The patch of target surface in play here asks a binder to do two different jobs at once. Part of it is helical, with small greasy residues sitting among acidic ones, so a side chain that fills the hydrophobic spots must also tolerate negative charge nearby. Beside it runs a strand and loop edge rich in polar groups, which calls for hydrogen bonds rather than bulk. The target is a PqqD family protein from Hyphomicrobiales, and the binder is a nanobody, a single antibody domain that reaches its target mainly through three loops, CDR1 to CDR3. Everything below, structures and outcomes alike, is computed; nobody has measured any of this binding.

Target sequence: MPVDAQCLANSARAYAVSYRRIDGLECNELPEGCVVYDQAREQVHYLNRTATAVLDLCDGNRDADAIADLLQSVFSLPTPPRSDVADCLAALASQGLIEHRP

Starting binder sequence: EVQLVESGGGLVQAGGSLRLSCAASGRTLSTSTVGWFRQAPGKERTFVARIERFFGDTYYADSVKGRFTISRDNAKNTVYLQMNSLKPEDTAIYYCAADDNDRPDDDYAYWGQGTQVTVSS

A model of the two together, with the target as the first chain:
């Protein structure tokens, strides 16, 4: 029988790069996504609904494949959106909103 | 240098169709939000359609829903606006714009020069 989500989250894949939101972000919901204020850099970022979901899933325990699999389930997509997730993670990282760990 | 170049405008009869293209250099459009805007003489620029970065969700002004379709070809780094069932009130200069954020307004970072669309009755 499958173990609960917390137990599975604690067994993150070895050697995969995981992603974590930086500290100090202020996220405010909008109808079509969110506005994110990065207090440390004094920058404002606008994210669409799916980019907001990617950011929310960056909890330090998920790699890109895990995020894509979850988005496939949440949005009922026919295939995992691996290329779109990879592009989104790269953009969030370049904007300084997430960091990745080997 | 980022450049956006619109093409495909022209003169068309009411009820006709045109496809506008927005080709980009210096920036990959799959990681940008791309919008089409239009401006008739003496009027404010108004939103027409938007395709969001990454997953490609689309949005349309009410006046064009069901007639216009925005799409993206990542291999050609190009965004299209297919305009069907054109009306004289669609006459305007059409601008392509791109931004690194998913802005709710029209304050986009990059703008093309515009392409004229004229719909005769």
């Amino acid at each position: 029988m499958p173990v609960d989500a917390q137990c599975l989250a604690n067994s993150a894949r070895a050697y995969a790069v995981s992603y974590r939101r930086i500290d100090g972000l202020e996220c405010n919901e909008l109808p079509e996504g969110c506005v994110v204020y990065d207090q440390a850099r004094e920058q404002v970022h606008y994210l669409n609904r799916t980019a907001t979901a990617v950011l929310d899933l960056c909890d330090g325990n998920r790699d890109a494949d895990a995020i894509a699999d979850l988005l496939q389930s949440v949005f009922s997509l026919p295939t995992p959106p691996r290329s779109d997730v990879a592009d989104c993670l790269a953009a969030l990282a370049s904007q300084g909103l997430i960091e990745h760990r080997p | 240098e980022v450049q956006l170049v619109e093409s495909g405008g022209g003169l068309v009869q009411a009820g006709g169709s045109l496809r506008l293209s927005c080709a980009a250099s210096g920036r990959t459009l799959s990681t940008s939000t791309v919008g089409w805007f239009r401006q008739a003489p003496g009027k404010e620029r108004t939103f027409v359609a938007r395709i969001e970065r990454f997953f490609g969700d689309t949005y349309y002004a009410d006046s064009v829903k069901g007639r216009f379709t925005i799409s993206r070809d990542n291999a050609k780094n190009t965004v299209y606006l297919q305009m069907n069932s054109l009306k004289p009130e669609d006459t305007a200069i059409y601008y392509c714009a791109a931004d690194d954020n998913d802005r709710p307004d029209d304050d986009y970072a990059y703008w093309g020069q515009g392409t004229q669309v004229t719909v005769s009755s």

Residues are numbered sequentially along each chain. In the starting model, the binder's CDR2 does most of the work. Its F54 lies against the target's A51, D87, C88 and A91, and its neighbor F55 reaches T50, V54, P81 and D84. Binder R50 forms a salt bridge with target E32, and Y59 contacts that same E32. From CDR3, D102 hydrogen-bonds with N48 on the target's polar edge. Each candidate below edits the incumbent, meaning the best design so far.

Q: The first candidate carries two edits in CDR2, F54A and F55I. Both positions face the target's helical surface. What does trimming the aromatic pair do?

A: It comes out far behind in the prediction, and the starting design remains the incumbent. The two phenylalanines had covered a run of target residues from T50 to A91, and neither replacement settles into a trustworthy position. A likely reason is lost hydrophobic surface, since alanine is tiny and isoleucine lacks the aromatic ring. With both edits made together, the blame can't be divided.

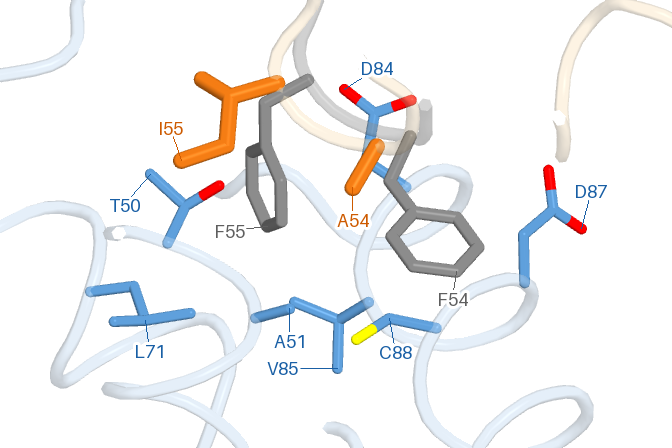
F54A and F55I, with the old side chains in gray, the new ones in orange and target residues including T50, D84, D87 and C88 in blue, the variant laid onto the earlier pose. Only one of the repeated predictions is pictured each time, with dashes for its possible hydrogen bonds; only those that persist from model to model count as bonds in the text.

Q: Y59, at the far end of CDR2, rests against target E32. What if it becomes an acid, Y59D?

A: This candidate ranks lower, a plain loss though not a collapse, and the incumbent stays. The tyrosine's contact with E32 is gone from the model, with no dependable placement for the aspartate. Charge offers a simple explanation: a second acid beside E32 would probably be repelled, where the neutral tyrosine was not.

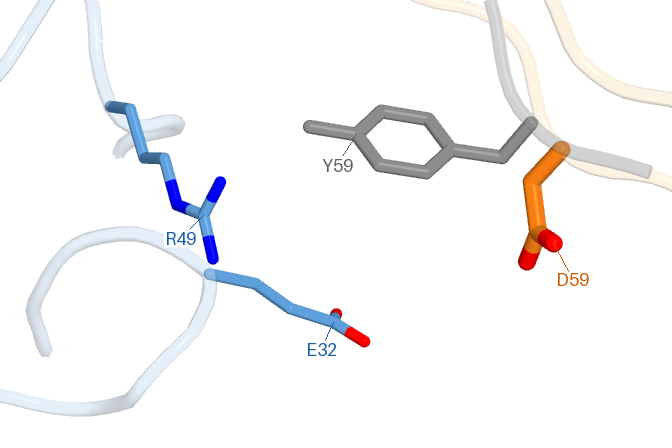
Y59D beside target residues E32 and R49.

Q: The next candidate pairs T31I in CDR1, where T31 touches target D87, with F55L in CDR2. How does the incumbent compare?

A: The candidate is expected to help, and it becomes the new incumbent. I31 keeps the contact with D87. L55 still meets T50, P81 and D84, gives up V54, and adds F75 and L77, while the unedited F54 now reaches T50. There is a cost: the side chains of R53 and N101 lose their hydrogen bonds to the backbone of Y46. Leucine may simply suit this greasy spot better than the bulkier ring, but the edits arrive together, so neither can claim the gain.

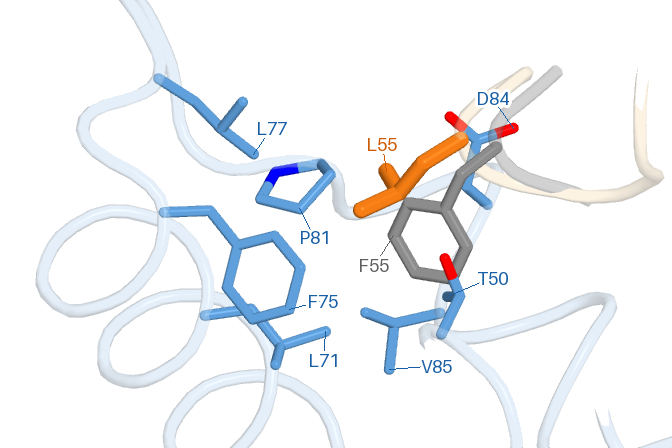
F55L among target residues T50, F75, L77, P81 and D84.

Q: Now two edits away from the main contacts: S32V in CDR1, which has no steady contact with the target, and R103P in CDR3, which only grazes target Y46. Do they matter?

A: The modelled interface improves, and both edits are carried forward. The contacts don't explain why. V32 still has no lasting partner on the target, and P103 gives up even the slight brush with Y46. An effect within the binder itself, such as a stiffer CDR3 from the proline, is possible, but nothing here demonstrates it.

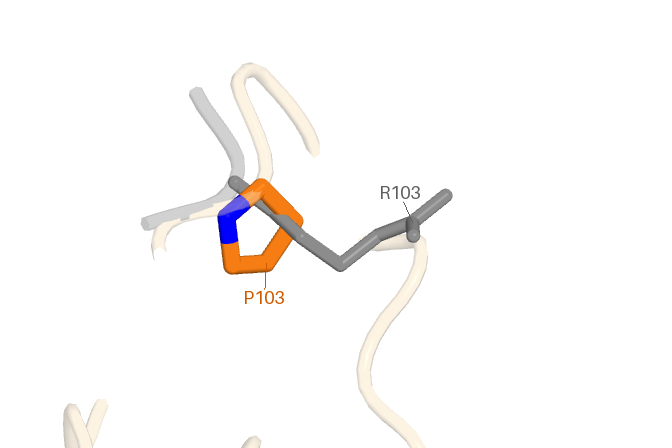
R103P in CDR3, with no target residue close enough to be drawn.

Q: D102 in CDR3 contacts target L47 and N48, and its side chain hydrogen-bonds to N48, including its backbone. What happens with the single edit D102I?

A: The candidate ranks much lower, so the incumbent is unchanged. Isoleucine is hydrophobic and cannot form the hydrogen bonds that the aspartate makes with N48, which probably accounts for the loss. Because this edit stands alone, the result speaks directly for the acid at this position.

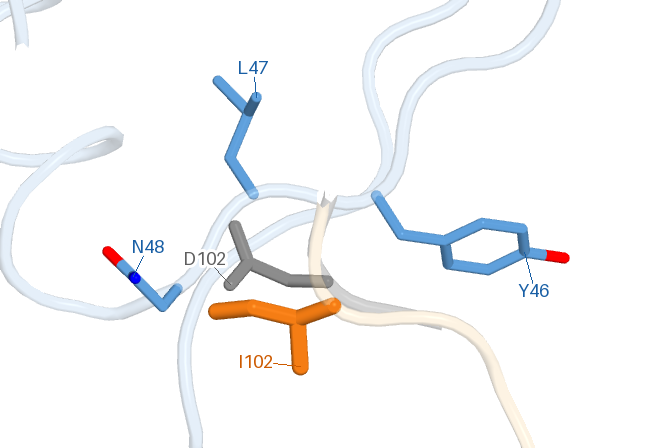
D102I near target residues Y46, L47 and N48, laid onto the earlier pose.

Q: F54 now contacts target T50, D87 and C88. One candidate replaces it with a positive charge, F54R, and also makes the edit Y59H next to E32. Could charge pay off near these acids?

A: The modelled interface deteriorates sharply, and the incumbent holds its place. On paper, arginine might pair with D87, but no such contact can be read with any confidence. The likelier story is that a charged chain is a poor substitute for a hydrophobic ring here. Y59H changes a second contact at the same time, so its share of the damage is unknown.

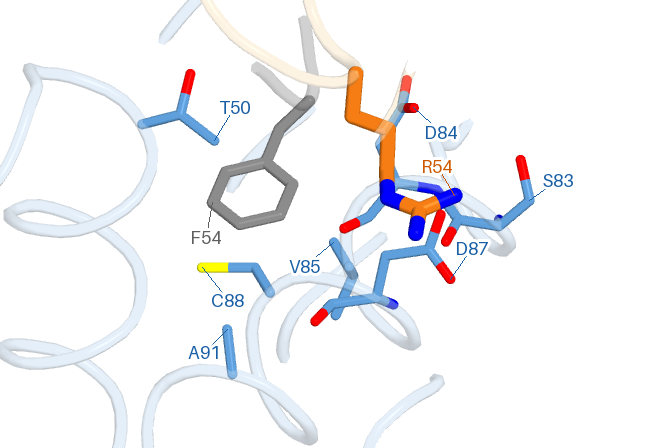
F54R near target residues T50, D84, D87 and C88, laid onto the earlier pose.

Q: What about L55Y, which puts an aromatic ring back at position 55, together with P104M in CDR3, where P104 sits against target Y46?

A: This pair is expected to hurt badly, and it is not kept. L55 had been touching T50, F75, L77, P81 and D84, and the model offers no reliable replacement for those contacts or for P104's. Tyrosine is larger than leucine and carries a polar hydroxyl, either of which may sit poorly in a greasy spot. Still, P104M could be responsible for some or all of the drop.

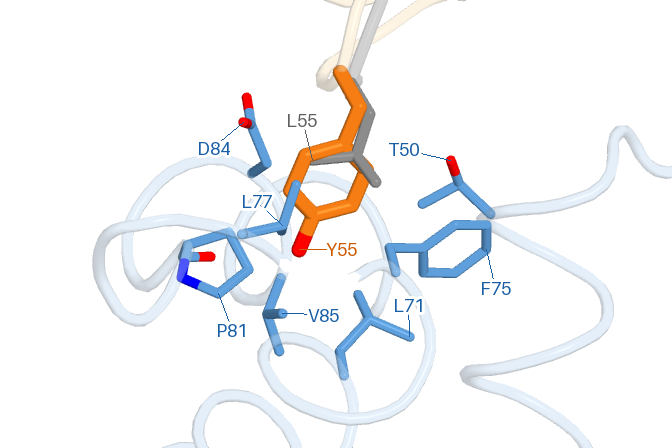
L55Y among target residues T50, F75, L77, P81 and D84, laid onto the earlier pose.

Q: Position 54 again, this time with one edit, F54V. Is a smaller hydrophobic side chain enough?

A: No: it falls far behind in the prediction, and F54 stays in the incumbent. Valine is greasy too, so hydrophobic character alone does not seem to satisfy this site. Size is the plain difference. Valine has much less surface to offer T50, D87 and C88 than phenylalanine does.

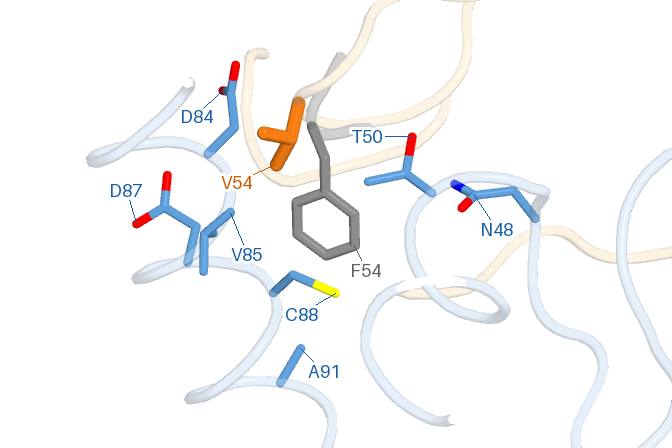
F54V near target residues T50, D87, C88 and A91, laid onto the earlier pose.

Q: The next candidate combines I31L in CDR1 with E52Q in CDR2. E52 touches target N48 but also sits close to E32, acid near acid. Does removing that charge, alongside a subtle change at 31, improve matters?

A: The candidate ranks far lower, and the incumbent survives intact. Neutral glutamine should ease any repulsion from E32, so the result runs against that simple expectation. I31L swaps one hydrophobic side chain for another of equal size, yet it could still disturb the contact with D87. The listed contacts don't reveal which edit does the harm.

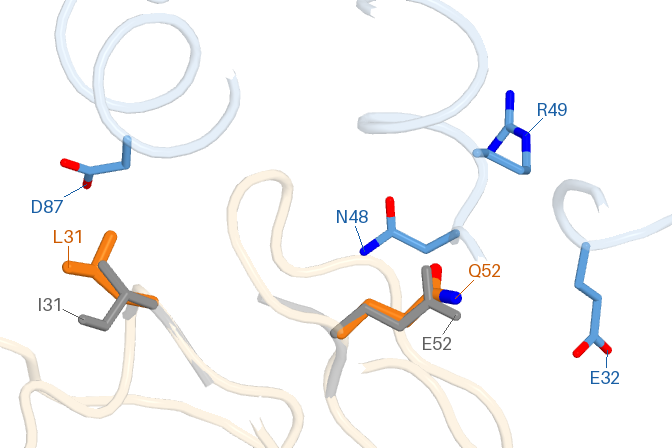
E52Q and I31L near target residues E32, N48 and D87, laid onto the earlier pose.

Q: L55F restores the original phenylalanine at 55, and D102L comes with it. How does this pair fare?

A: It is predicted to be much worse, and neither edit is adopted. D102L gives up the hydrogen bonds with N48, just as D102I did alone, so a loss of polarity at 102 is a sufficient explanation. That leaves little to learn about L55F, whose effect is hidden behind its partner.

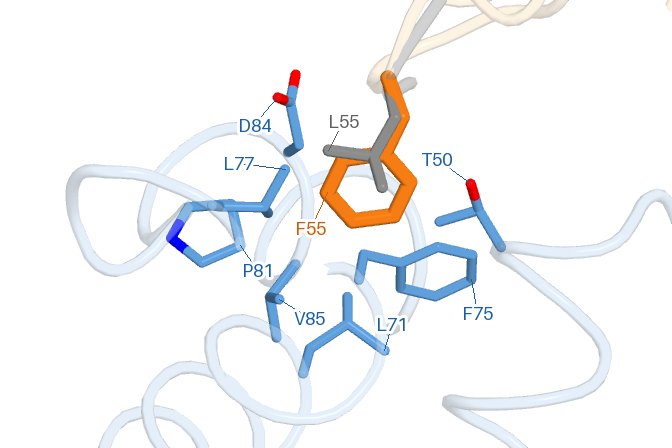
L55F among target residues T50, F75, L77, P81 and D84, laid onto the earlier pose.

Q: F54A appeared earlier with a second edit. What does it do by itself on the current incumbent?

A: It is expected to hurt badly on its own, so the incumbent stands. Alanine keeps almost nothing of the side chain that met T50, D87 and C88. The loss of size again looks like the simplest reason, in line with what valine does here.

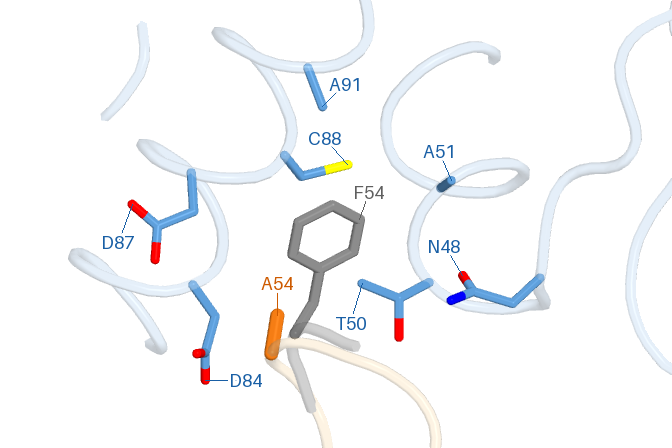
F54A near target residues T50, D87, C88 and A91, laid onto the earlier pose.

Q: Next come S30K in CDR1, where S30 lies at the edge of contact with target D87, and R53I in CDR2. R53 hydrogen-bonds to N48 through its own backbone. What is the result?

A: The modelled interface deteriorates severely, and both edits are dropped. A lysine near D87 might have looked attractive by charge, but no dependable contact appears. R53I turns a charged side chain into a greasy one beside a polar part of the target, which may be unfavorable. The pairing prevents a firmer conclusion.

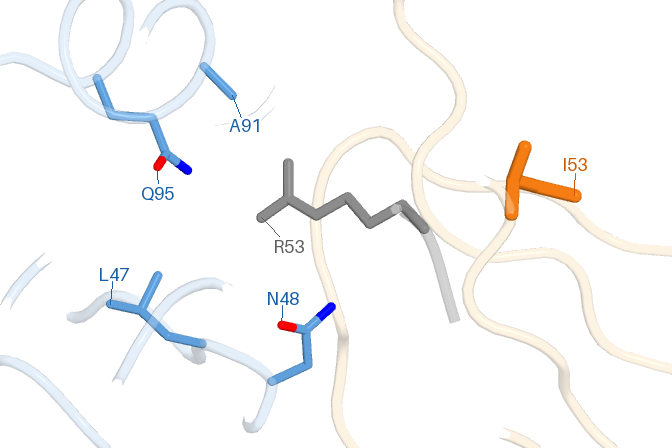
R53I near target residues L47, N48, A91 and Q95, laid onto the earlier pose.

Q: E52 returns with a gentler edit, E52D, which keeps the negative charge but shortens the side chain. Does that change anything?

A: The candidate comes out ahead in the prediction and becomes the new incumbent. D52 keeps the contact with N48, while the close approach to E32 is no longer listed, and F54 gains a contact with D84. A shorter acid probably suffers less repulsion from E32. Since this is a single edit, the gain belongs to it.

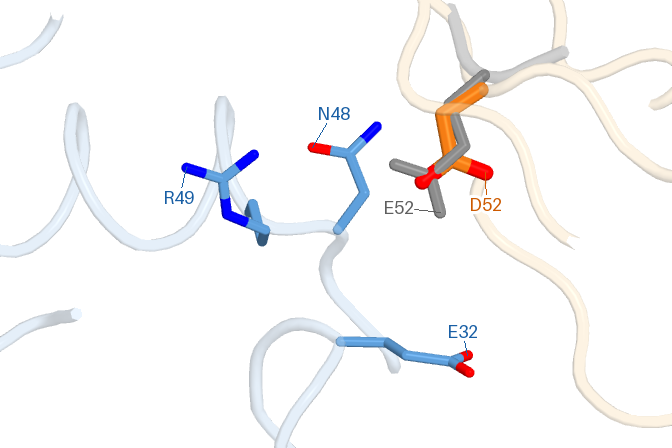
E52D near target residues E32, N48 and R49.

Q: On this updated incumbent, L55 touches T50, L77 and D84. What do L55F and D102I do together?

A: They rank far lower, and the incumbent is retained. D102I was already very damaging by itself, and it again removes an acid that hydrogen-bonds with N48. Phenylalanine at 55 therefore still lacks a clean test against leucine.

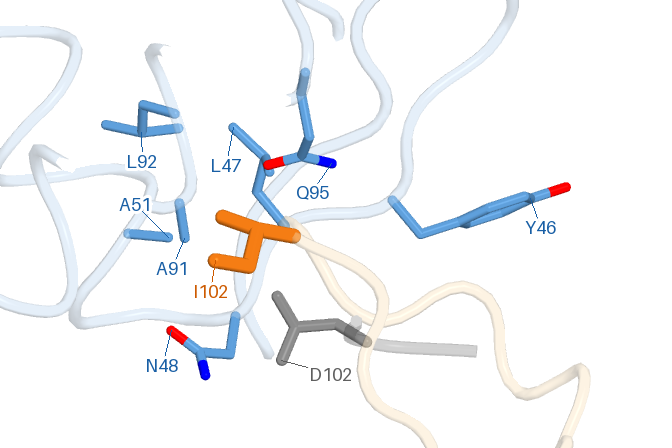
D102I near target residues Y46, L47, N48 and Q95, laid onto the earlier pose.

Q: Milder replacements at two key positions: F54H keeps an aromatic ring, and D102S keeps a polar group. Is partial resemblance enough?

A: It isn't, according to the prediction, which puts this candidate far behind; the incumbent remains. Histidine is smaller and more polar than phenylalanine, and serine is shorter than aspartate and uncharged. Either difference could weaken the contacts with the helix or with N48, but the two can't be separated.

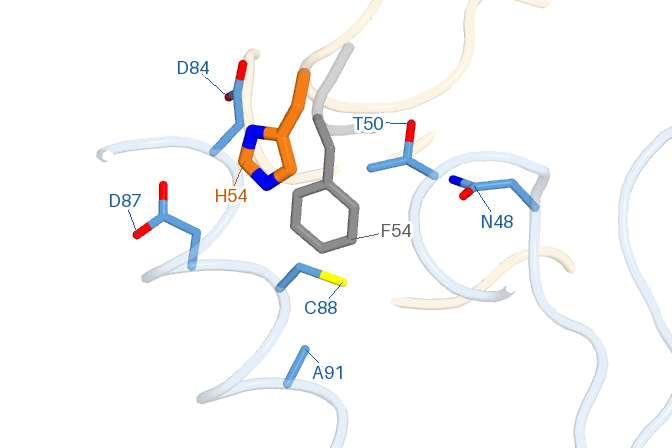
F54H near target residues T50, D84, D87 and C88, laid onto the earlier pose.

Q: Finally, R53F alone. R53's listed contact is the backbone hydrogen bond to N48, so does its side chain matter?

A: Apparently it does, since the candidate is expected to hurt badly and the incumbent is kept. The contacts don't fully explain this, because a phenylalanine also has a backbone that could bond to N48. One possibility is that a large hydrophobic group is unwelcome where a charged one sat.

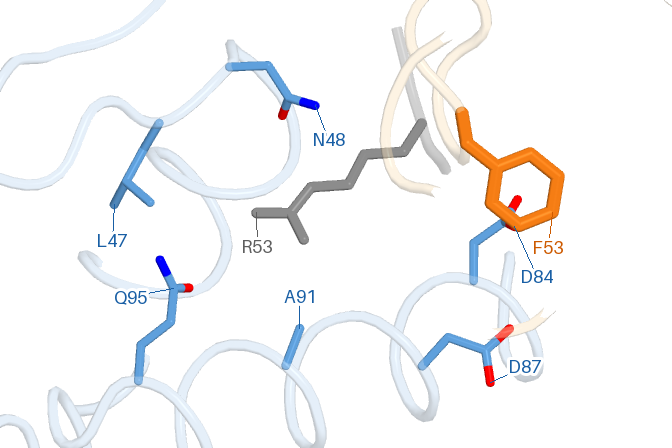
R53F near target residues L47, N48, D87 and Q95, laid onto the earlier pose.

The best design overall is therefore the incumbent set by E52D, which also carries T31I, S32V, F55L and R103P. It is predicted to be far better than the start, with a confidently modelled interface. That model also shows a salt bridge between the binder's unedited D57 and the target's R49.

Final binder sequence: EVQLVESGGGLVQAGGSLRLSCAASGRTLSIVTVGWFRQAPGKERTFVARIDRFLGDTYYADSVKGRFTISRDNAKNTVYLQMNSLKPEDTAIYYCAADDNDPPDDDYAYWGQGTQVTVSS

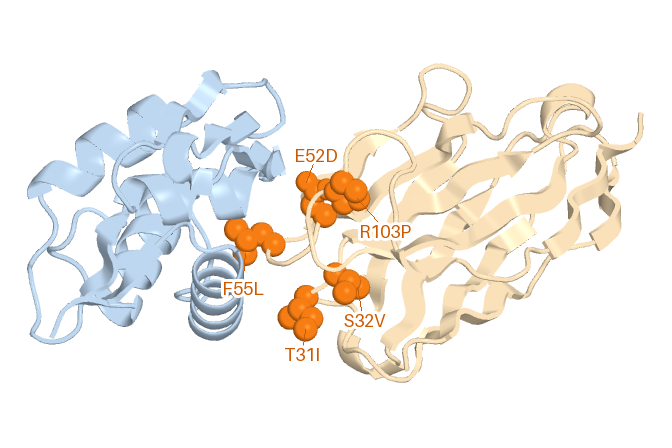
The whole final complex, with the target in pale blue, the binder in pale orange and the side chains that differ from the start as orange spheres.

What does this target want from a binder? The predictions favor a full-sized, hydrophobic aromatic at 54, against T50, D84, D87 and C88: alanine and valine each fail alone, while arginine and histidine fail in company. At 55 they lean toward leucine, though every edit there was made alongside another. At 102 they favor an aspartate that can hydrogen-bond with N48; isoleucine alone is very costly, and leucine and serine fare no better in pairs.

Around that core, a short acid at 52 is preferred to a longer one near E32, and arginine at 53 is worth keeping even though its side chain's role is unclear. Tyrosine at 59 is a better neighbor for E32 than aspartate, and the salt bridge from R50 to E32 was never tested by an edit. Isoleucine at 31 belongs to a successful pair, but its own contribution is unknown. What the predictions advise against is shrinking or charging position 54, making 102 greasy, or adding an acid at 59 beside E32.